The nanobody studied here covers a patch of RutC, the 3-aminoacrylate deaminase of Escherichia coli O157:H7, where an N-terminal strand, the end of a helix with its following loop, and the C-terminal tail lie together.

Target sequence: MPKSVIIPAGSSAPLAPFVPGTLADGVVYVSGTLAFDQHNNVLFADDPKAQTRHVLETIRKVIETAGGTMADVTFNSIFITDWKNYAAINETYAEFFPGDKPARFCIQCGLVKPDALVEIATIAHIAK

Starting nanobody: EVQLVESGGGVVQPGGSLRLSCAASGFIFSENILYWYRQAAGIERELIARIFDNGGTAYVDSVKGRFTISRDNSENTMYLQMNSLRAEDTGLYYCAKLRFEGRTIMGPIWGQGTLVTVSS

Modelled complex:
Amino acid sequence: MPKSVIIPAGSSAPLAPFVPGTLADGVVYVSGTLAFDQHNNVLFADDPKAQTRHVLETIRKVIETAGGTMADVTFNSIFITDWKNYAAINETYAEFFPGDKPARFCIQCGLVKPDALVEIATIAHIAK
Amino acid sequence: EVQLVESGGGVVQPGGSLRLSCAASGFIFSENILYWYRQAAGIERELIARIFDNGGTAYVDSVKGRFTISRDNSENTMYLQMNSLRAEDTGLYYCAKLRFEGRTIMGPIWGQGTLVTVSS
């Protein structure tokens, strides 16, 4: 099936050549998401719980725009800047996946903004 | 113009049943995924059930085993059979479909809703 673009209401202009999400063959791909305000400035510096919440709420909006739910998530790619934040990030993450958990990875790396503590990219299956 | 009209809401006691209907027009019904959402007071609408164009279904955990979504493509009508109703099922029930602008998904379109009240 041809690719559809998913643009939630109120989406900011992207920093680079990407869209918030795409849908093809019942699979939603949500772009790597940071805790941004409407001007692509990082929110909640030094607060990994608040950043994780904002990231996952943004991802949820993309999935819901496509008619899915967070329960449709099958895979999360999680990028963090410091292992000391791992427990805090997981605590907030668990709130969004209370039932069957998606597959995932979590690695430490640099992110495109110095104040960003977490980035998540998500795959969801909303058909079948 | 897309129209979605919900009916069948009412007042029932806990443990009771209701059947909701969604009459649809303005699009090719058989080619669309249809949705039921509900909204309790002070809470955002939540998706509760989906029925795909091939007839497959999916439900959120809170309604699995109690609610059944179905469709009649010859009548352009979707249904929600609600059994074993609980107080927390009280709310406004909406049917929905996705709206597109070209290849861009613009999110769900809802009807005006039908009220379900579960009280003893």

Numbering is sequential along each chain and follows no antibody scheme. Initially, the binder's CDR3 lies along target strand residues S4 to I7 and reaches the helix at A66, while CDR2 meets target D72 and the tail, I126 to K128. Every structure and binding effect described here is predicted by computation, not measured. Each candidate is made from the incumbent, the best design so far, and compared with it.

Q: Binder Y35 rests on target G67, R50 forms a salt bridge with target D72, and F52 covers the target's tail. What follows from changing Y to T at position 35, R to L at position 50 and F to Y at position 52?

A: Predicted binding is greatly reduced, and the starting design stays. No reliable pose emerges. Leucine cannot form the salt bridge, a plausible cost, though the other changes may contribute.

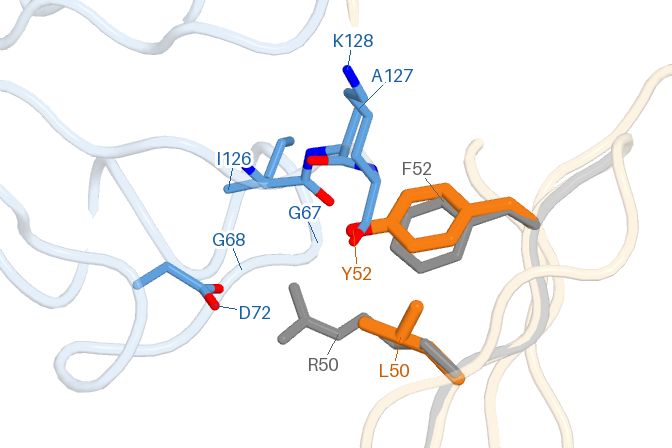
F to Y at position 52 and R to L at position 50, overlaid on the earlier pose, with old side chains gray, new ones orange and target residues, including D72 and I126 to K128, blue. Dashes in these pictures mark polar contacts in a single prediction; the description keeps to bonds found in a majority of the models.

Q: Binder D53 has no stable contact, and M106 grazes target T65. How does a candidate fare with D to T at position 53 and M to T at position 106?

A: The pair is predicted to boost binding and joins the incumbent. T53 still has no lasting partner, while T106 lightly touches target I7, P8, A9 and T65. Threonine favors extended backbones and may help CDR3 settle along the strand, but neither change is tested alone.

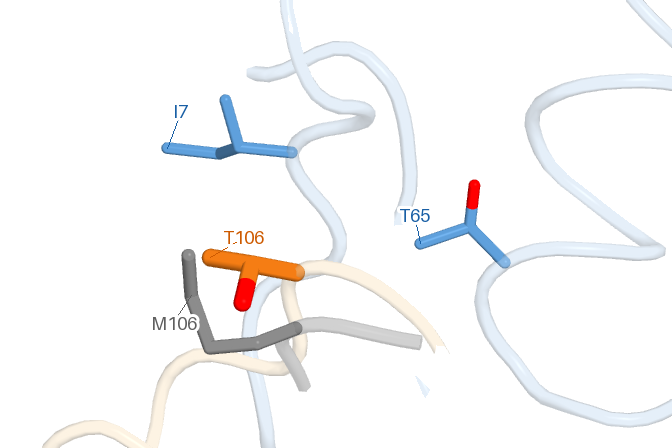
M to T at position 106, beside target I7 and T65.

Q: In CDR3, L98 sits against target A66 and G107 brushes target T65. I105 contacts target S4, L23 and T65, its backbone hydrogen-bonded to those of V5 and I7. What about L to Y at position 98, I to V at position 105 and G to H at position 107?

A: Predicted binding falls sharply, so the incumbent stands. The binder cannot be placed with confidence. Two added rings may crowd the helix, while valine may underfill the space isoleucine occupied.

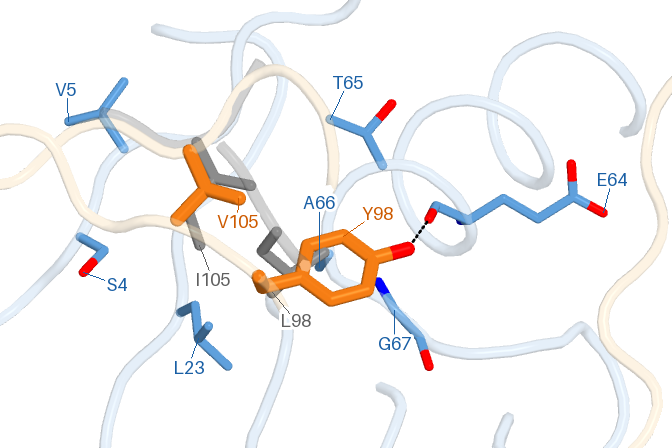
I to V at position 105 and L to Y at position 98, near target S4, L23, T65 and A66.

Q: I33 in CDR1 skims target A127, N54 in CDR2 hydrogen-bonds to the backbone of target K128, and T104 leans on target I7. What comes of I to T at position 33, N to D at position 54 and T to V at position 104?

A: Predicted binding is improved, and all three carry forward. V104 still meets target I7, T33 has no steady contact, D54 only grazes target K128, and binder R103 loses a contact with target P2. Valine may suit its nonpolar neighbor, but the contacts do not readily explain the gain.

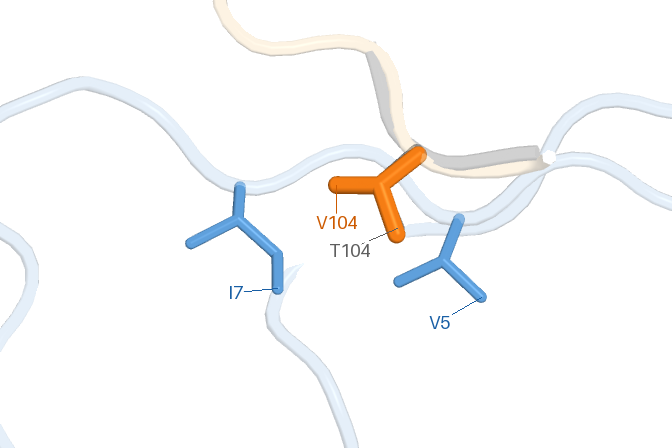
T to V at position 104, beside target V5 and I7.

Q: Binder V104 touches target I7, whereas P108 has no consistent partner. What is the effect of V to Y at position 104 with P to H at position 108?

A: This candidate is predicted to boost binding and becomes the incumbent. Y104 spans target V5 and I7, H108 rests on target T65, and binder I105 adds a contact with target I6. Broader coverage of both strand and helix probably helps.

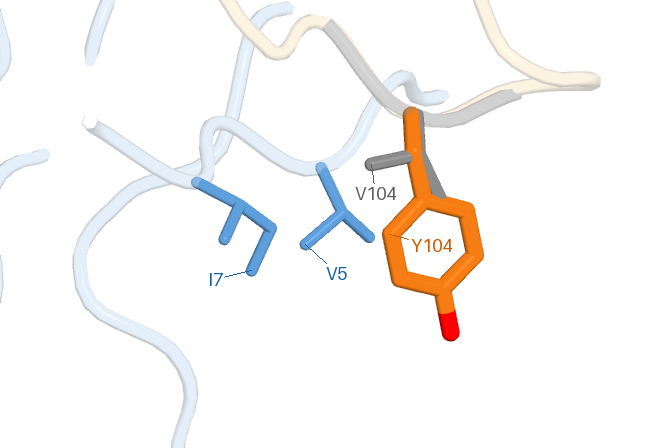
V to Y at position 104, with target V5 and I7.

Q: Binder R103 pairs backbone to backbone with target V5, and Y104 covers target V5 and I7. What happens with R to N at position 103 and Y to V at position 104?

A: Predicted binding is essentially unchanged, and the incumbent is kept. N103 preserves the hydrogen bond, which needs no arginine side chain, and V104 reaches both strand residues. The aromatic ring thus seems dispensable, at least alongside N103.

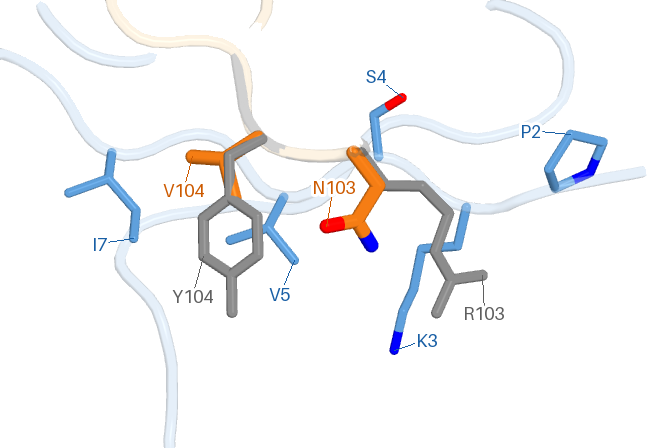
R to N at position 103 and Y to V at position 104, along target P2 to V5 and I7.

Q: Binder F52 lies against target I126 and A127, and R103 has its backbone bond to target V5. How do F to E at position 52 and R to T at position 103 compare?

A: They are predicted to diminish binding greatly and are dropped. E52 keeps only target A127, and T103 merely brushes target S4 and V5, although binder R50 gains packing and a hydrogen bond at target I126. A charge beside nonpolar tail residues and loosened strand pairing are both likely costs.

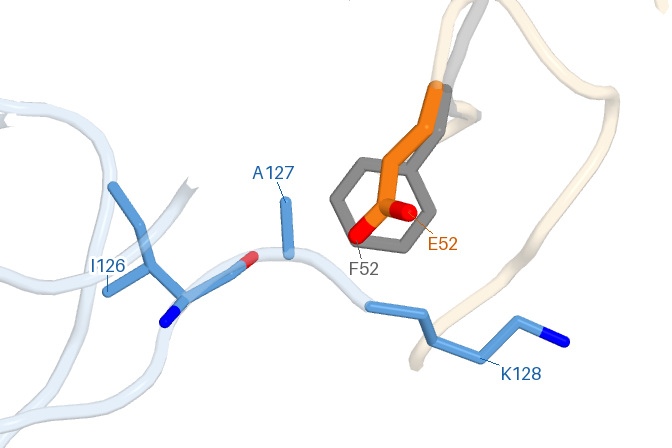
F to E at position 52, facing target I126, A127 and K128.

Q: Binder T53 lacks a steady contact, L98 meets target A66, and F100 skims target S4. What results from T to E at position 53, L to Q at position 98 and F to S at position 100?

A: Predicted binding is much reduced, leaving the incumbent in place. E53 and S100 have no stable partners. Q98 hydrogen-bonds to the target backbone at T65 and A66, as R50 does at G67, but I105 loses target L23 and H108 loses target T65. The new polar bonds apparently cannot repay the lost packing.

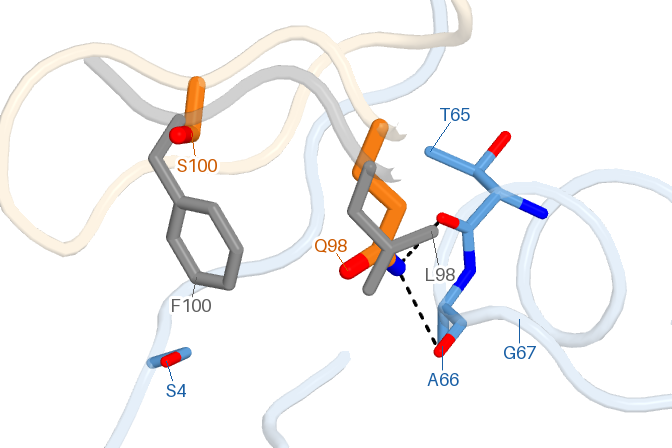
L to Q at position 98 and F to S at position 100, near target S4 and T65 to G67.

Q: At the target helix, binder L98 contacts A66 and binder H108 contacts T65. What do L to S at position 98 and H to Y at position 108 do?

A: They are predicted to diminish binding severely, and neither is kept. Y108 lies against target E64 and hydrogen-bonds to the backbone of E64 and G67; binder R50 also bonds to that glycine. However, S98 makes no lasting contact, and I105 again loses target L23. Leucine at 98 may therefore support neighboring packing as well as its own.

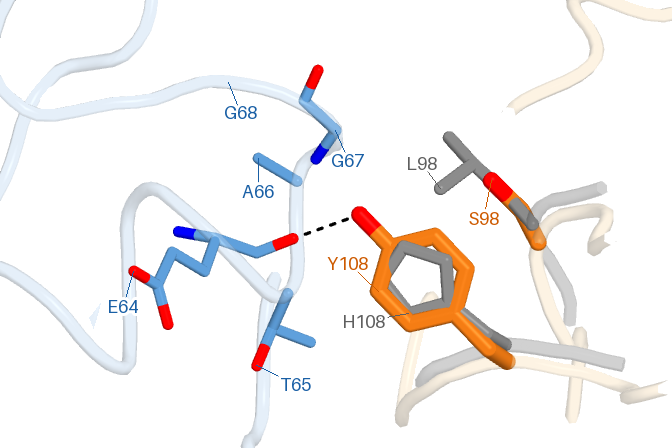
H to Y at position 108 and L to S at position 98, beside target E64 to G68.

Q: Binder F52 covers the target's tail, R103 pairs with target V5, and I105 nestles among target S4, I6, L23 and T65. What about F to R at position 52, R to K at position 103 and I to F at position 105?

A: Predicted binding drops far below that of the incumbent, which stays. With no dependable pose, reasons are tentative: phenylalanine may be too bulky between strand and helix, and arginine may suit the tail poorly.

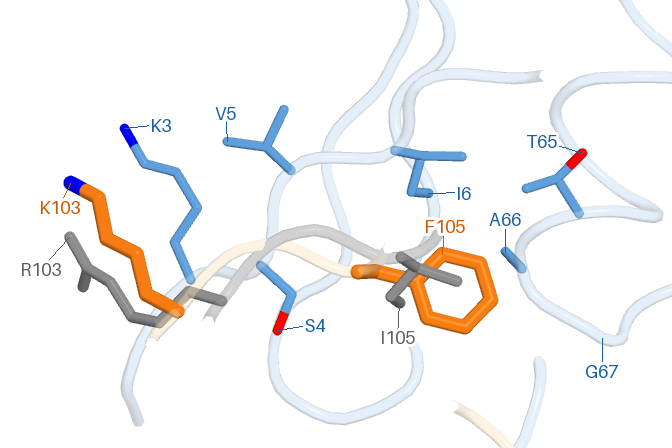
I to F at position 105 and R to K at position 103, near target K3 to I6 and T65 to G67.

Q: Binder F52 touches target I126 and A127, and L98 touches target A66. How does the design respond to F to I at position 52 and L to K at position 98?

A: Predicted binding is strongly reduced, and the candidate is set aside. Its placement is uncertain. Lysine may bury a charge against alanine, and isoleucine, though nonpolar, lacks phenylalanine's broad face.

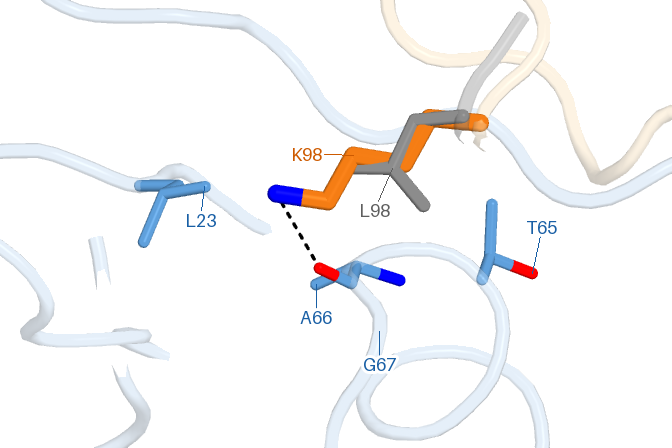
L to K at position 98, with target L23 and T65 to G67.

Q: With binder F52 on the target's tail and I105 between its strand and helix, what follows from F to P at position 52 and I to Y at position 105?

A: A large loss of binding is predicted, so the incumbent remains. P52 only skims target A127 and K128. Y105 keeps the backbone bonds and target S4 and L23, but loses I6 and T65. Binder H108 also leaves target T65, while R50 and L98 gain target G67 and R103 gains target S4. Strand pairing seems insufficient without well-fitting side chains.

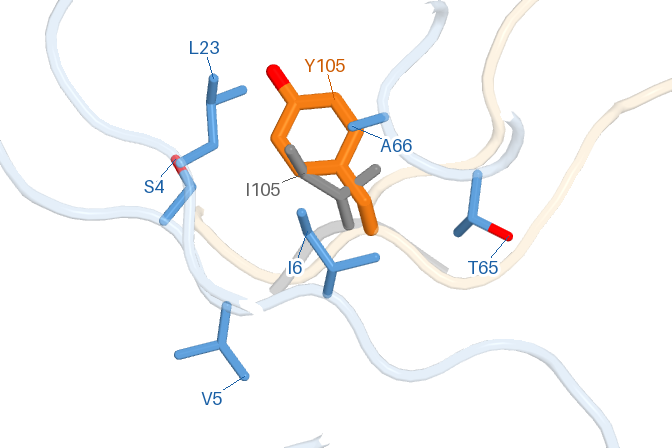
I to Y at position 105, among target S4 to I6, L23, T65 and A66.

Q: Binder T53 has no regular partner, while I105 contacts target S4, I6, L23 and T65. What comes of T to E at position 53 with I to S at position 105?

A: The pair is predicted to diminish binding sharply and is discarded. No convincing pose is found. Small, polar serine probably leaves a nonpolar space unfilled, although glutamate at 53 could share responsibility.

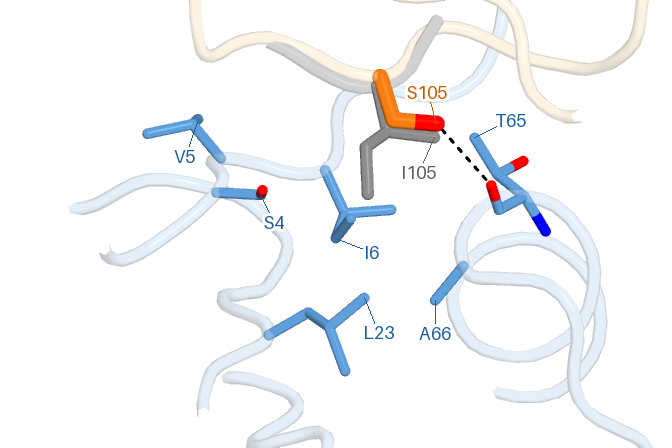
I to S at position 105, among target S4 to I6, L23, T65 and A66.

Q: Binder R50 bridges to target D72, and Y104 lies over target V5 and I7. What is the effect of R to K at position 50 and Y to H at position 104?

A: Predicted binding is reduced, and the incumbent holds. K50 hydrogen-bonds to the backbone of target G67 and I126 in place of the salt bridge. H104 keeps both strand contacts, but R103 loses its bond to target V5. Positive charge alone appears not to reproduce arginine's reach and geometry.

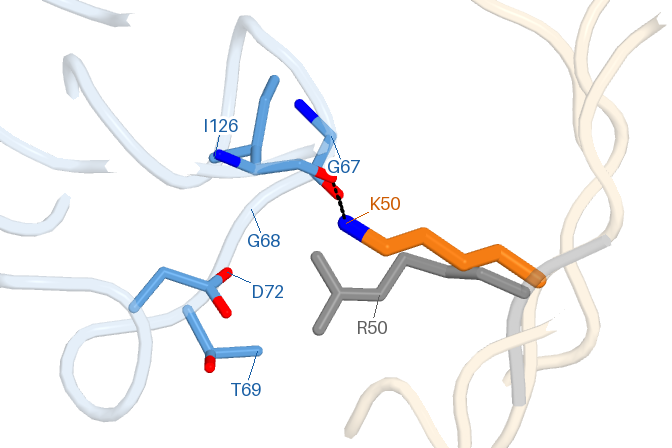
R to K at position 50, near target G67, D72 and I126.

Q: Binder R50 pairs with target D72, Y104 covers the target strand, and G107 grazes target T65. What happens with R to S at position 50, Y to P at position 104 and G to A at position 107?

A: Predicted binding is greatly reduced, and none of the changes is retained. The pose is unresolved. Serine cannot make the salt bridge, and proline may distort the segment that pairs with the target strand.

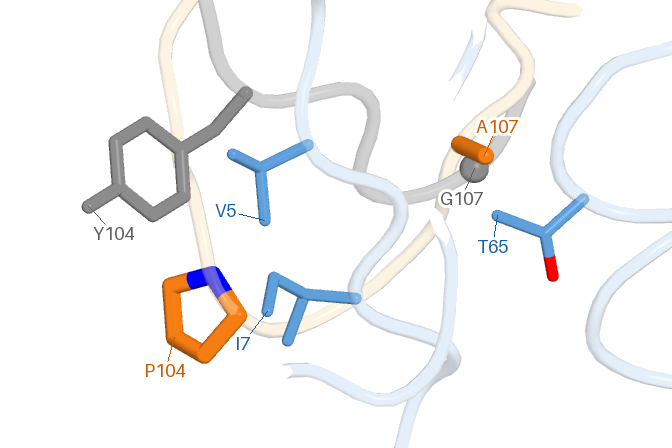
Y to P at position 104 and G to A at position 107, overlaid on the earlier pose beside target V5, I7 and T65.

The best design overall is: EVQLVESGGGVVQPGGSLRLSCAASGFIFSENTLYWYRQAAGIERELIARIFTDGGTAYVDSVKGRFTISRDNSENTMYLQMNSLRAEDTGLYYCAKLRFEGRYITGHIWGQGTLVTVSS

It differs from the start by carrying T33, T53, D54, Y104, T106 and H108. Its predicted binding is greatly improved over the start, and its modelled interface is moderately confident.

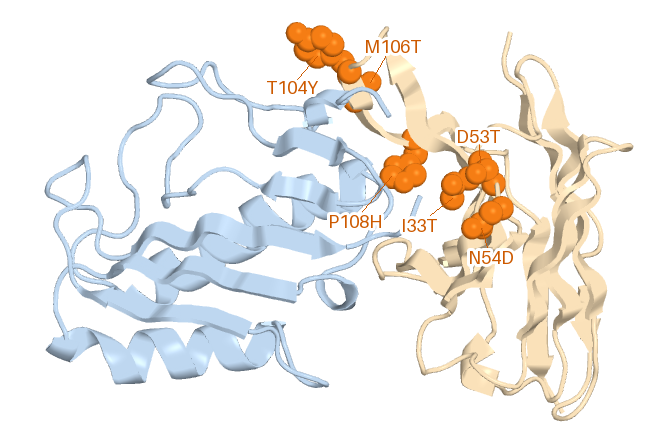
The whole final complex, with the target pale blue, the binder pale orange and side chains that differ from the start as orange spheres.

For this target, the predictions favor a CDR3 whose backbone at positions 103 and 105 pairs with target V5 and I7. They favor isoleucine at 105 between strand and helix, tyrosine or valine at 104 over the strand, and leucine at 98 against target A66. Threonine at 106 and histidine at 108, both near target T65, accompany predicted gains. Outside CDR3, the preferred arrangement has arginine at 50 for target D72 and phenylalanine at 52 for target I126 and A127, with binder Y35 and L47 resting on target G67 and T69.

Because changes come in groups, these individual preferences are inferences. Taken together, the predictions advise against making positions 52, 98 or 105 polar or charged, putting large rings at 98 or 105, and trading nonpolar packing or the salt bridge for extra hydrogen bonds to the target's backbone.